# Fitting a nanobody to a molybdopterin synthase sulfur carrier subunit

A surface made of small side chains, exposed backbone and scattered charges poses an awkward problem: a binder must cover the nonpolar parts without stranding polar groups away from water. Here that surface belonged to the sulfur carrier subunit of molybdopterin synthase from Actinomycetes, and the binder was a nanobody. All structures and binding outcomes came from computational prediction, and none was measured experimentally.

Target sequence: MQLTVRYFAGARAAAGRTEETAPAGRSLDELTTELAERHGERLAAVLRVASFLVDGVACHDRQVPLPAGATIDVLPPFAGG

Starting nanobody: QVQLQESGGGLVQAGGSLRLSCTASGRTSSIYDMGWFRQAPGKEREFVATVDLSDGIADYADSVKGRFTISRDNAKNTVYLQMNSLKPEDTAVYYCAAWEFQEDEGVTVTDYWGQGTQVTVSS

In silico complex, binder last:
Amino acid sequence: MQLTVRYFAGARAAAGRTEETAPAGRSLDELTTELAERHGERLAAVLRVASFLVDGVACHDRQVPLPAGATIDVLPPFAGG
Amino acid sequence: QVQLQESGGGLVQAGGSLRLSCTASGRTSSIYDMGWFRQAPGKEREFVATVDLSDGIADYADSVKGRFTISRDNAKNTVYLQMNSLKPEDTAVYYCAAWEFQEDEGVTVTDYWGQGTQVTVSS
């Protein structure tokens, strides 16, 4: 099953769309690398600092394989000042 | 540099409403998004809502859809968060945030944050 990526805020602006699909069998690291290659420098910058939800749950480990058919939310960074 | 000033927090009974404001000042012309996050004690900061300053499209966390509305006044560099049907679980410090792209040595995202405003919803 494919992954569904939902882009929020600046990620949406940088990707030029609200959502897209990606091949299954990815970690967040692998997914974000492929999405950055697909869309360019602005999305790459956003993805380096983004926060992620996997099926609505915060995911901090970018190396764990994503569940088949998962929905990945790309959110603005949470770095508090 | 950008400064963010929040206002409108306070104590309210469950079912009530509050309206938060956040005004941006300084070098604001390159900001592309503004929005709100919140953090309850012992929990991670969580996304609430954002609005795109160019096209006005808003995004909401699932937990607040239908109850909260973000809006903007570009002439005043201000965004508002209208919070209706408040619940005790909405209790948190609410932070205004803004984001811009910086393209000095490649593309990076710079974020700006307010000091936070306390919202307390009593039962």

Numbering runs sequentially along each chain and follows no antibody scheme. At the outset, CDR1 and CDR2 faced the target from Phe8 to Arg12, CDR3 lay along its helical stretch from Glu41 to Val49, and framework residues met its C-terminal tail. Each mutant was built on the running best and compared with it.

## 1. I57S and Q102Y

The binder's Ile57, in CDR2, rested against target Arg12, while Gln102 in CDR3 had no lasting contact. With both swaps, predicted association was on par with the running best, which was retained. Ser57 hydrogen-bonded to Arg12, and Tyr102 found no steady partner. The new polar contact may simply have made up for the lost packing.

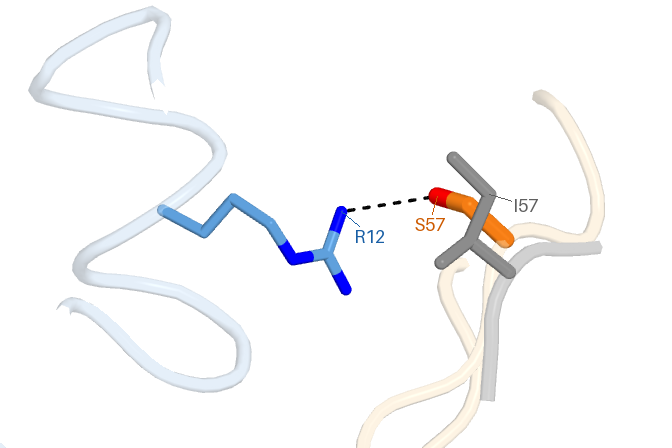
I57S beside Arg12, with the old side chain in gray, the new one in orange and target residues in blue. Dashes in these pictures mark polar contacts in a single prediction; the text goes by what most predictions agree on, which may be fewer bonds.

## 2. I57D

This swap put a negative charge where Ile57 had leaned on target Arg12. In the model, it appeared to leave binding unaffected and was not kept. Asp57 did form a salt bridge with the arginine, but an exposed ion pair often barely repays the cost of shedding water.

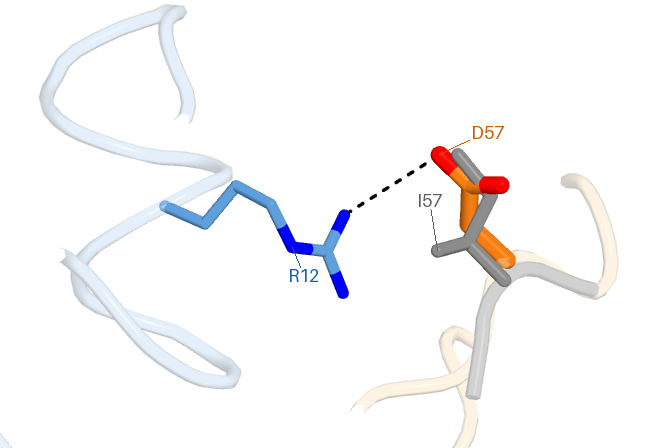
I57D with target Arg12.

## 3. T108L

Thr108, in CDR3, only grazed target Ala45. Leucine there had a neutral influence on predicted binding, so threonine stayed. Leu108 merely brushed Ala45 and Arg48, although framework Phe47 gained contact with target Pro76. The added hydrocarbon apparently had little to bury itself against.

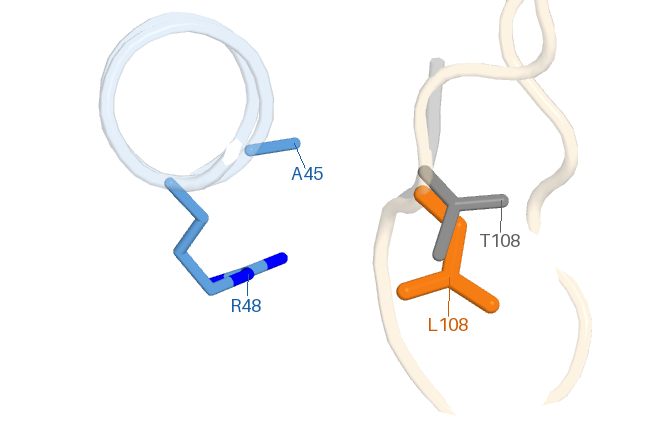
T108L near target Ala45 and Arg48.

## 4. D59T

Asp59, in CDR2, packed against target Phe8, hydrogen-bonded to the Ala9 backbone and formed a salt bridge with Arg12. The threonine mutant's computed association matched the running best, and the swap was set aside. Thr59 preserved the Phe8 and Ala9 contacts, while the binder's Asp55 took over pairing with Arg12. That handover probably cushioned the loss of charge.

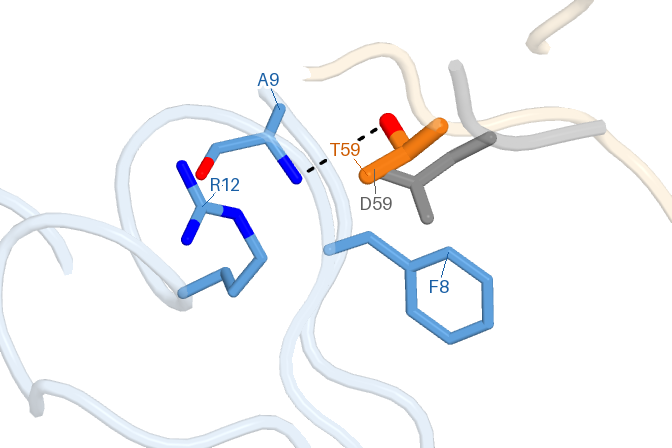
D59T with target Phe8, Ala9 and Arg12.

## 5. V107L

Val107, in CDR3, lay against target Glu41, Arg42 and Ala45 and made a backbone hydrogen bond to Arg48. Lengthening it to leucine appeared to enhance modeled binding, and this mutant became the running best.

Leu107 kept the same partners, while the salt bridge from binder Glu103 to Arg42 disappeared. The contacts alone did not explain the gain, though leucine may have better covered the alanine and the aliphatic stems of its charged neighbors.

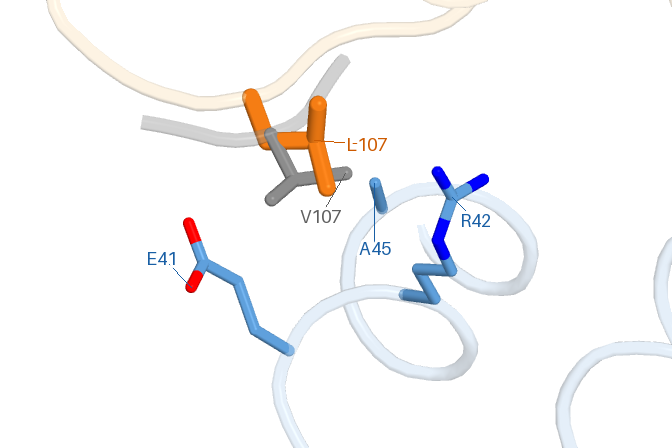
V107L against target Glu41, Arg42 and Ala45.

## 6. Y32L and V109I

Tyr32, in CDR1, covered target Gly10, and Val109 in CDR3 nestled against Ala45, Val46 and Val49. Together, the swaps disfavored predicted binding and were dropped.

Leu32 had no stable contact, and Ile109 held Val49 but traded its other partners for Pro77. The pose shifted, separating binder Phe37 from Pro76, Thr50 from Ala9 and Phe101 from Arg42. New contacts, including a restored Glu103 salt bridge, evidently did not compensate. Either swap could have been responsible.

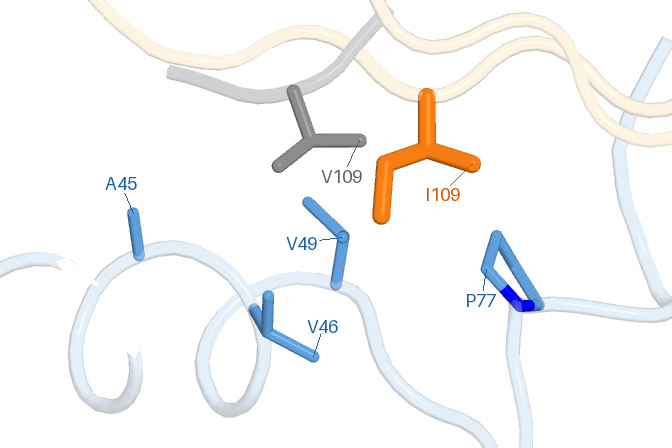
V109I among target Ala45, Val46, Val49 and Pro77.

## 7. F101Y

Phe101, in CDR3, packed against Arg42 and Val46 on the target helix. With tyrosine in its place, predicted association was disfavored relative to the running best, which stood.

Tyr101 left the helix for Gly10, and the binder's Tyr32 lost its hold on that glycine. Phe37 and Thr50 also lost packing, despite new contacts along CDR3. The hydroxyl was plausibly hard to accommodate in the original site, sending the ring elsewhere.

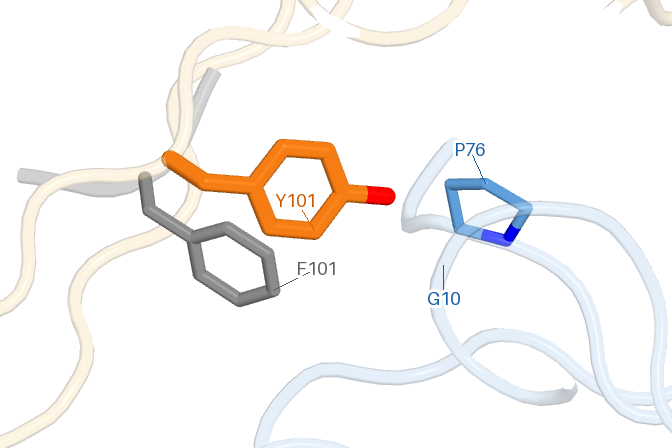
F101Y with target Gly10 and Pro76, the old binder superposed on the new pose.

## 8. D59W and F101M

Asp59 engaged target Phe8, Ala9 and Arg12, while Phe101 sat on Arg42 and Val46. Modeled together, these swaps appeared to impair binding severely and were rejected. No reliable pose emerged, so there were no new contacts to interpret. Crowding by tryptophan and loss of the ring at 101 were both possible causes.

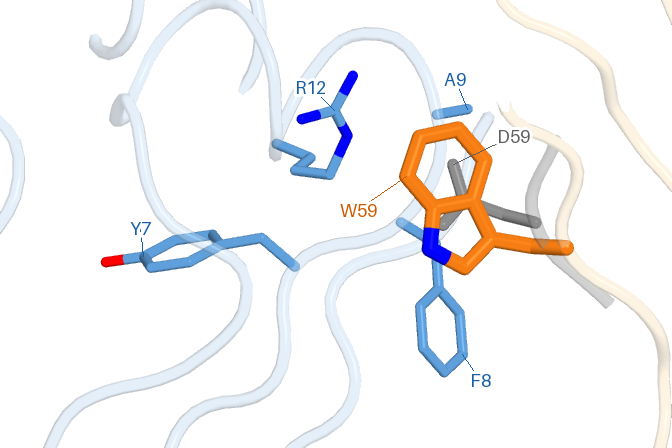
D59W with target Tyr7, Phe8, Ala9 and Arg12.

## 9. I57S and F101P

This mutant replaced Ile57, against target Arg12, and Phe101, against Arg42 and Val46. The pair strongly disfavored predicted binding and went no further. Again, the model could not place the binder with confidence. Because Ser57 had been tolerated in the first mutant, suspicion fell on proline, which removes the aromatic ring and restricts the loop backbone.

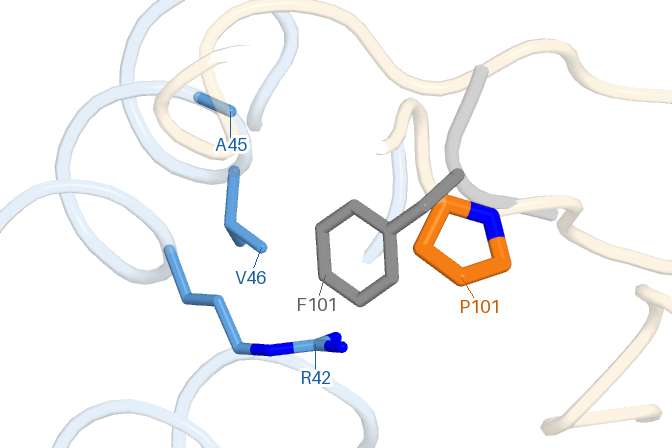
F101P near target Arg42, Ala45 and Val46, the mutant superposed on the earlier design's pose.

## 10. Y32F

This swap removed only the hydroxyl from the ring covering target Gly10. Computed association was less favorable than for the running best, so Tyr32 remained.

Phe32 still covered the glycine, and binder Ile57 gained a backbone hydrogen bond to Arg12. However, framework Phe37 lost Pro76, and framework Asp62 lost a salt bridge it had been making with target Arg6. The cost may have come from these distant adjustments.

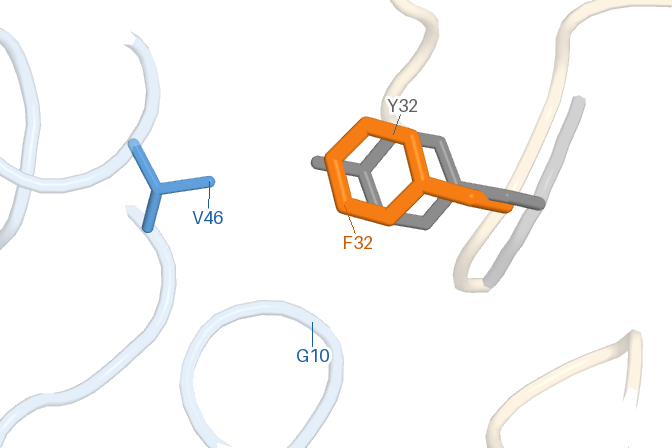
Y32F with target Gly10 and Val46.

## 11. D52I and I57V

In CDR2, Asp52 lightly touched target Arg12 and Ala13, and Ile57 packed against Arg12. The double swap appeared to weaken modeled binding and was not adopted. Ile52 reached Ala9, while Val57 stayed on the arginine. Removing a negative charge near Arg12 or shrinking its packing partner might have mattered, but the contacts gave no clear answer.

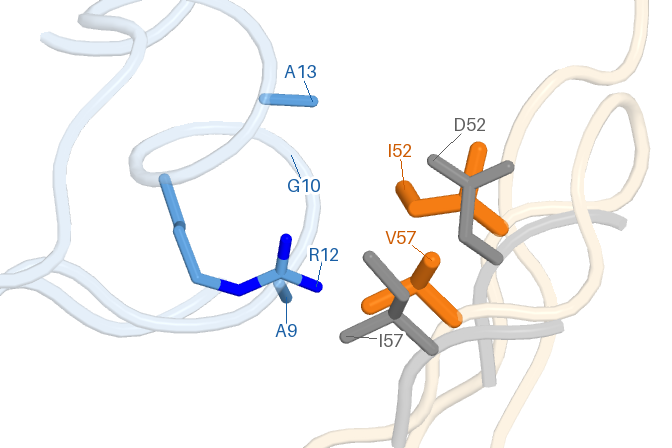
D52I and I57V near target Ala9, Gly10, Arg12 and Ala13.

## 12. D59M and D111F

Asp59 held target Phe8, the Ala9 backbone and Arg12, whereas Asp111 in CDR3 scarcely reached Pro77. These hydrophobic replacements heavily disfavored predicted binding and were discarded.

Met59 lay against Tyr7, Phe8 and Arg12, and Phe111 against Pro77. The binder's Asp52 and Asp55 now paired with Arg12, but the hydrogen bond from position 59 to Ala9 was gone. Since the tolerated threonine had kept that bond, its loss was a reasonable suspect, although D111F could also have contributed.

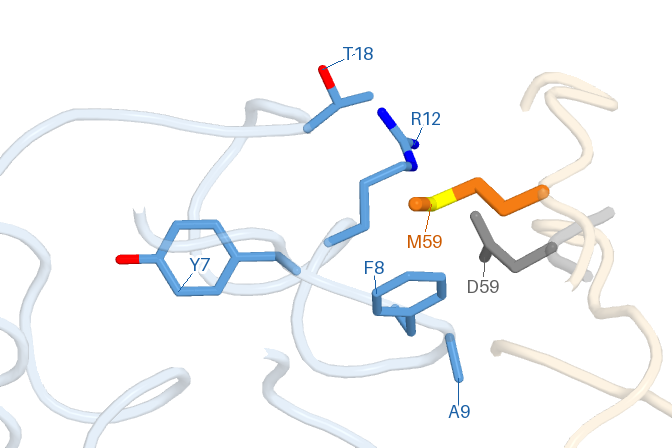
D59M with target Tyr7, Phe8, Ala9, Arg12 and Thr18.

## 13. I57Y and F101Y

Tyrosines replaced both Ile57, on target Arg12, and Phe101, on Arg42 and Val46. This mutant's predicted association fell below that of the running best, which was unchanged.

Tyr57 packed against Arg12, while Tyr101 again moved to Gly10, this time also hydrogen-bonding to its backbone. The pose shifted, and binder Tyr32, Phe37 and Thr50 lost the same contacts as with F101Y alone. That resemblance pointed to position 101 and left the effect of Tyr57 unresolved.

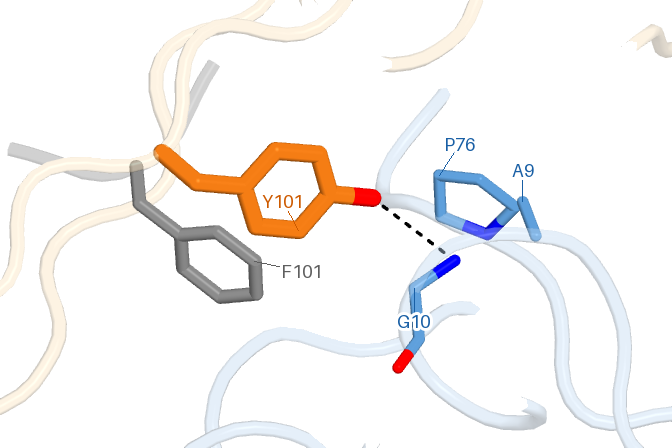
F101Y with target Ala9, Gly10 and Pro76, the old binder superposed on the new pose.

## 14. F101Q and L107Y

Both original residues gripped the target helix: Phe101 at Arg42 and Val46, and Leu107 at Glu41, Arg42 and Ala45. In the model, the swaps appeared to impair binding greatly, and neither was kept.

Gln101 only skimmed Arg42. Tyr107 retained its packing partners but lost the backbone hydrogen bond to Arg48, and binder Val109 came off Ala45. CDR3 seemed to have been unseated, though the blame could not be divided between the swaps.

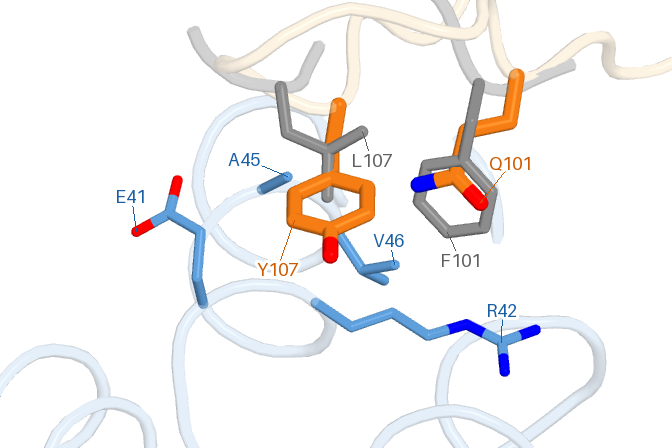
F101Q and L107Y beside target Glu41, Arg42, Ala45 and Val46.

## 15. Y32F and W99F

Tyr32 covered target Gly10, and Trp99 in CDR3 lay on Pro76 and Pro77. Phenylalanine at both positions favored predicted binding, making this mutant the running best.

Both rings kept their predecessors' partners, and framework Trp113 picked up contact with target Ala79. Since Y32F alone had been unfavorable, W99F made the difference in that background, perhaps because a smaller ring let the target's tail settle more comfortably. W99F was never tried alone, so whether it needed Phe32 remained unknown.

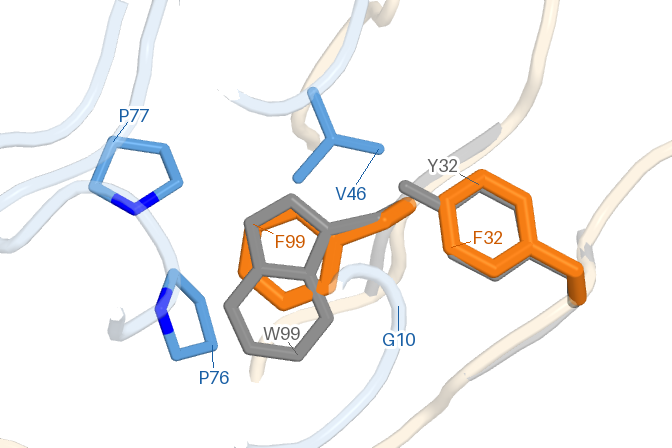
Y32F and W99F with target Gly10, Val46, Pro76 and Pro77.

## 16. T50Y

Thr50, in CDR2, sat against target Ala9. For the tyrosine mutant, computed association was strongly disfavored, and threonine was retained.

Tyr50 reached both Ala9 and Pro76, and other binder rings gained contacts. Meanwhile, binder Asp59 stopped packing against Arg12, and Asp62 lost its salt bridge to Arg6. The large ring probably acted as a wedge in a space suited to a small residue.

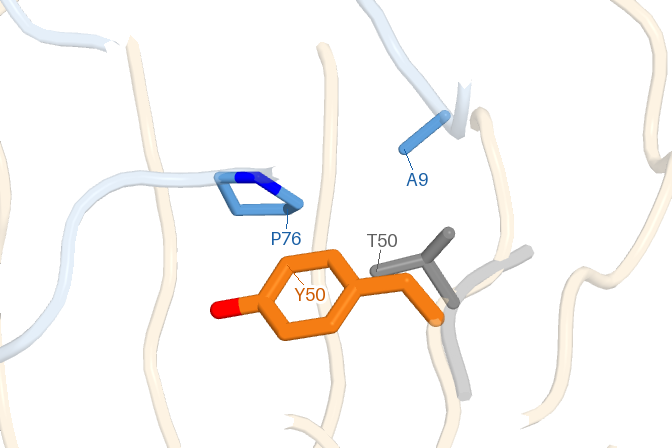
T50Y with target Ala9 and Pro76.

## 17. I57Y

Ile57 now both packed against target Arg12 and made a backbone hydrogen bond to it. Tyrosine, introduced on its own, appeared to enhance modeled binding and was carried forward.

Tyr57 kept the packing without the hydrogen bond. An aromatic face can offer arginine broad contact and a cation–π interaction, which might explain why it helped where serine and aspartate had not. In the thirteenth mutant, F101Y may have masked such a benefit, although the background also differed.

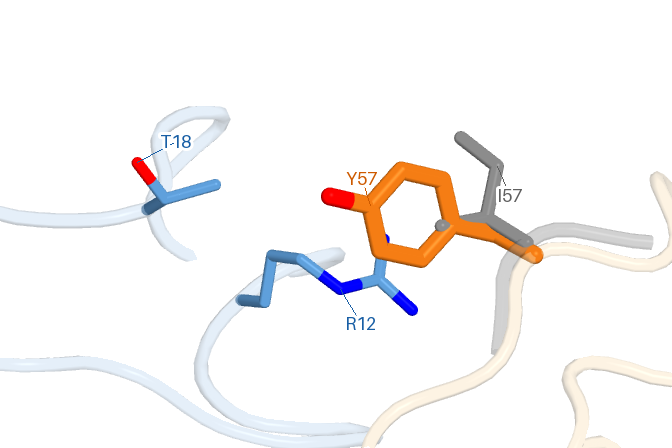
I57Y with target Arg12 and Thr18.

## What the predictions favored

The best design overall carried Y32F, I57Y, W99F and V107L. Its predicted binding was far better than that of the starting nanobody, and its interface was modeled with confidence.

Final nanobody: QVQLQESGGGLVQAGGSLRLSCTASGRTSSIFDMGWFRQAPGKEREFVATVDLSDGYADYADSVKGRFTISRDNAKNTVYLQMNSLKPEDTAVYYCAAFEFQEDEGLTVTDYWGQGTQVTVSS

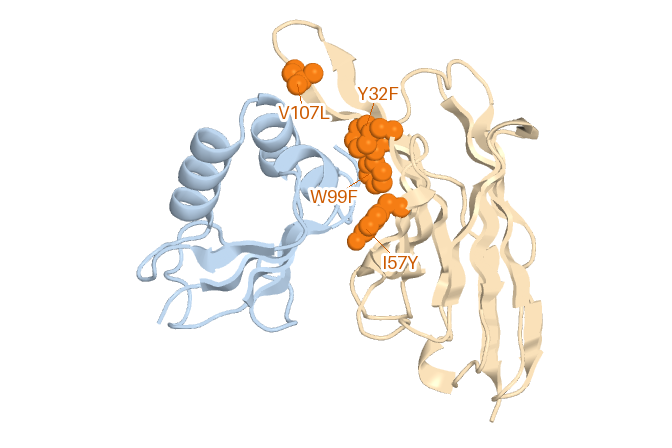
The final complex, with the target in pale blue, the binder in pale orange and the side chains changed from the start as orange spheres.

Along the target helix, the predictions favored nonpolar side chains of closely matched size: binder Phe101 on Arg42 and Val46, Leu107 on Glu41, Arg42 and Ala45, and Val109 on Ala45, Val46 and Val49. The target's tail took aromatic partners, with Phe99 on Pro76 and Pro77, supported by framework Phe37, Phe47 and Trp113, which were never varied. Target Gly10 was covered by a ring at 32, with phenylalanine favored only alongside Phe99.

Around target Phe8, Ala9 and Arg12, the preferred arrangement was a small residue at binder position 50, a short polar one at 59 able to hydrogen-bond to the Ala9 backbone, and tyrosine at 57 against the arginine.

The predictions argued against bulk at 50 and against replacing Phe101, even with tyrosine. Large hydrophobic residues at 59 also looked risky, though they were tested only in pairs. An extra salt bridge to Arg12 or a greasier side chain at the barely engaged position 108 brought no predicted gain.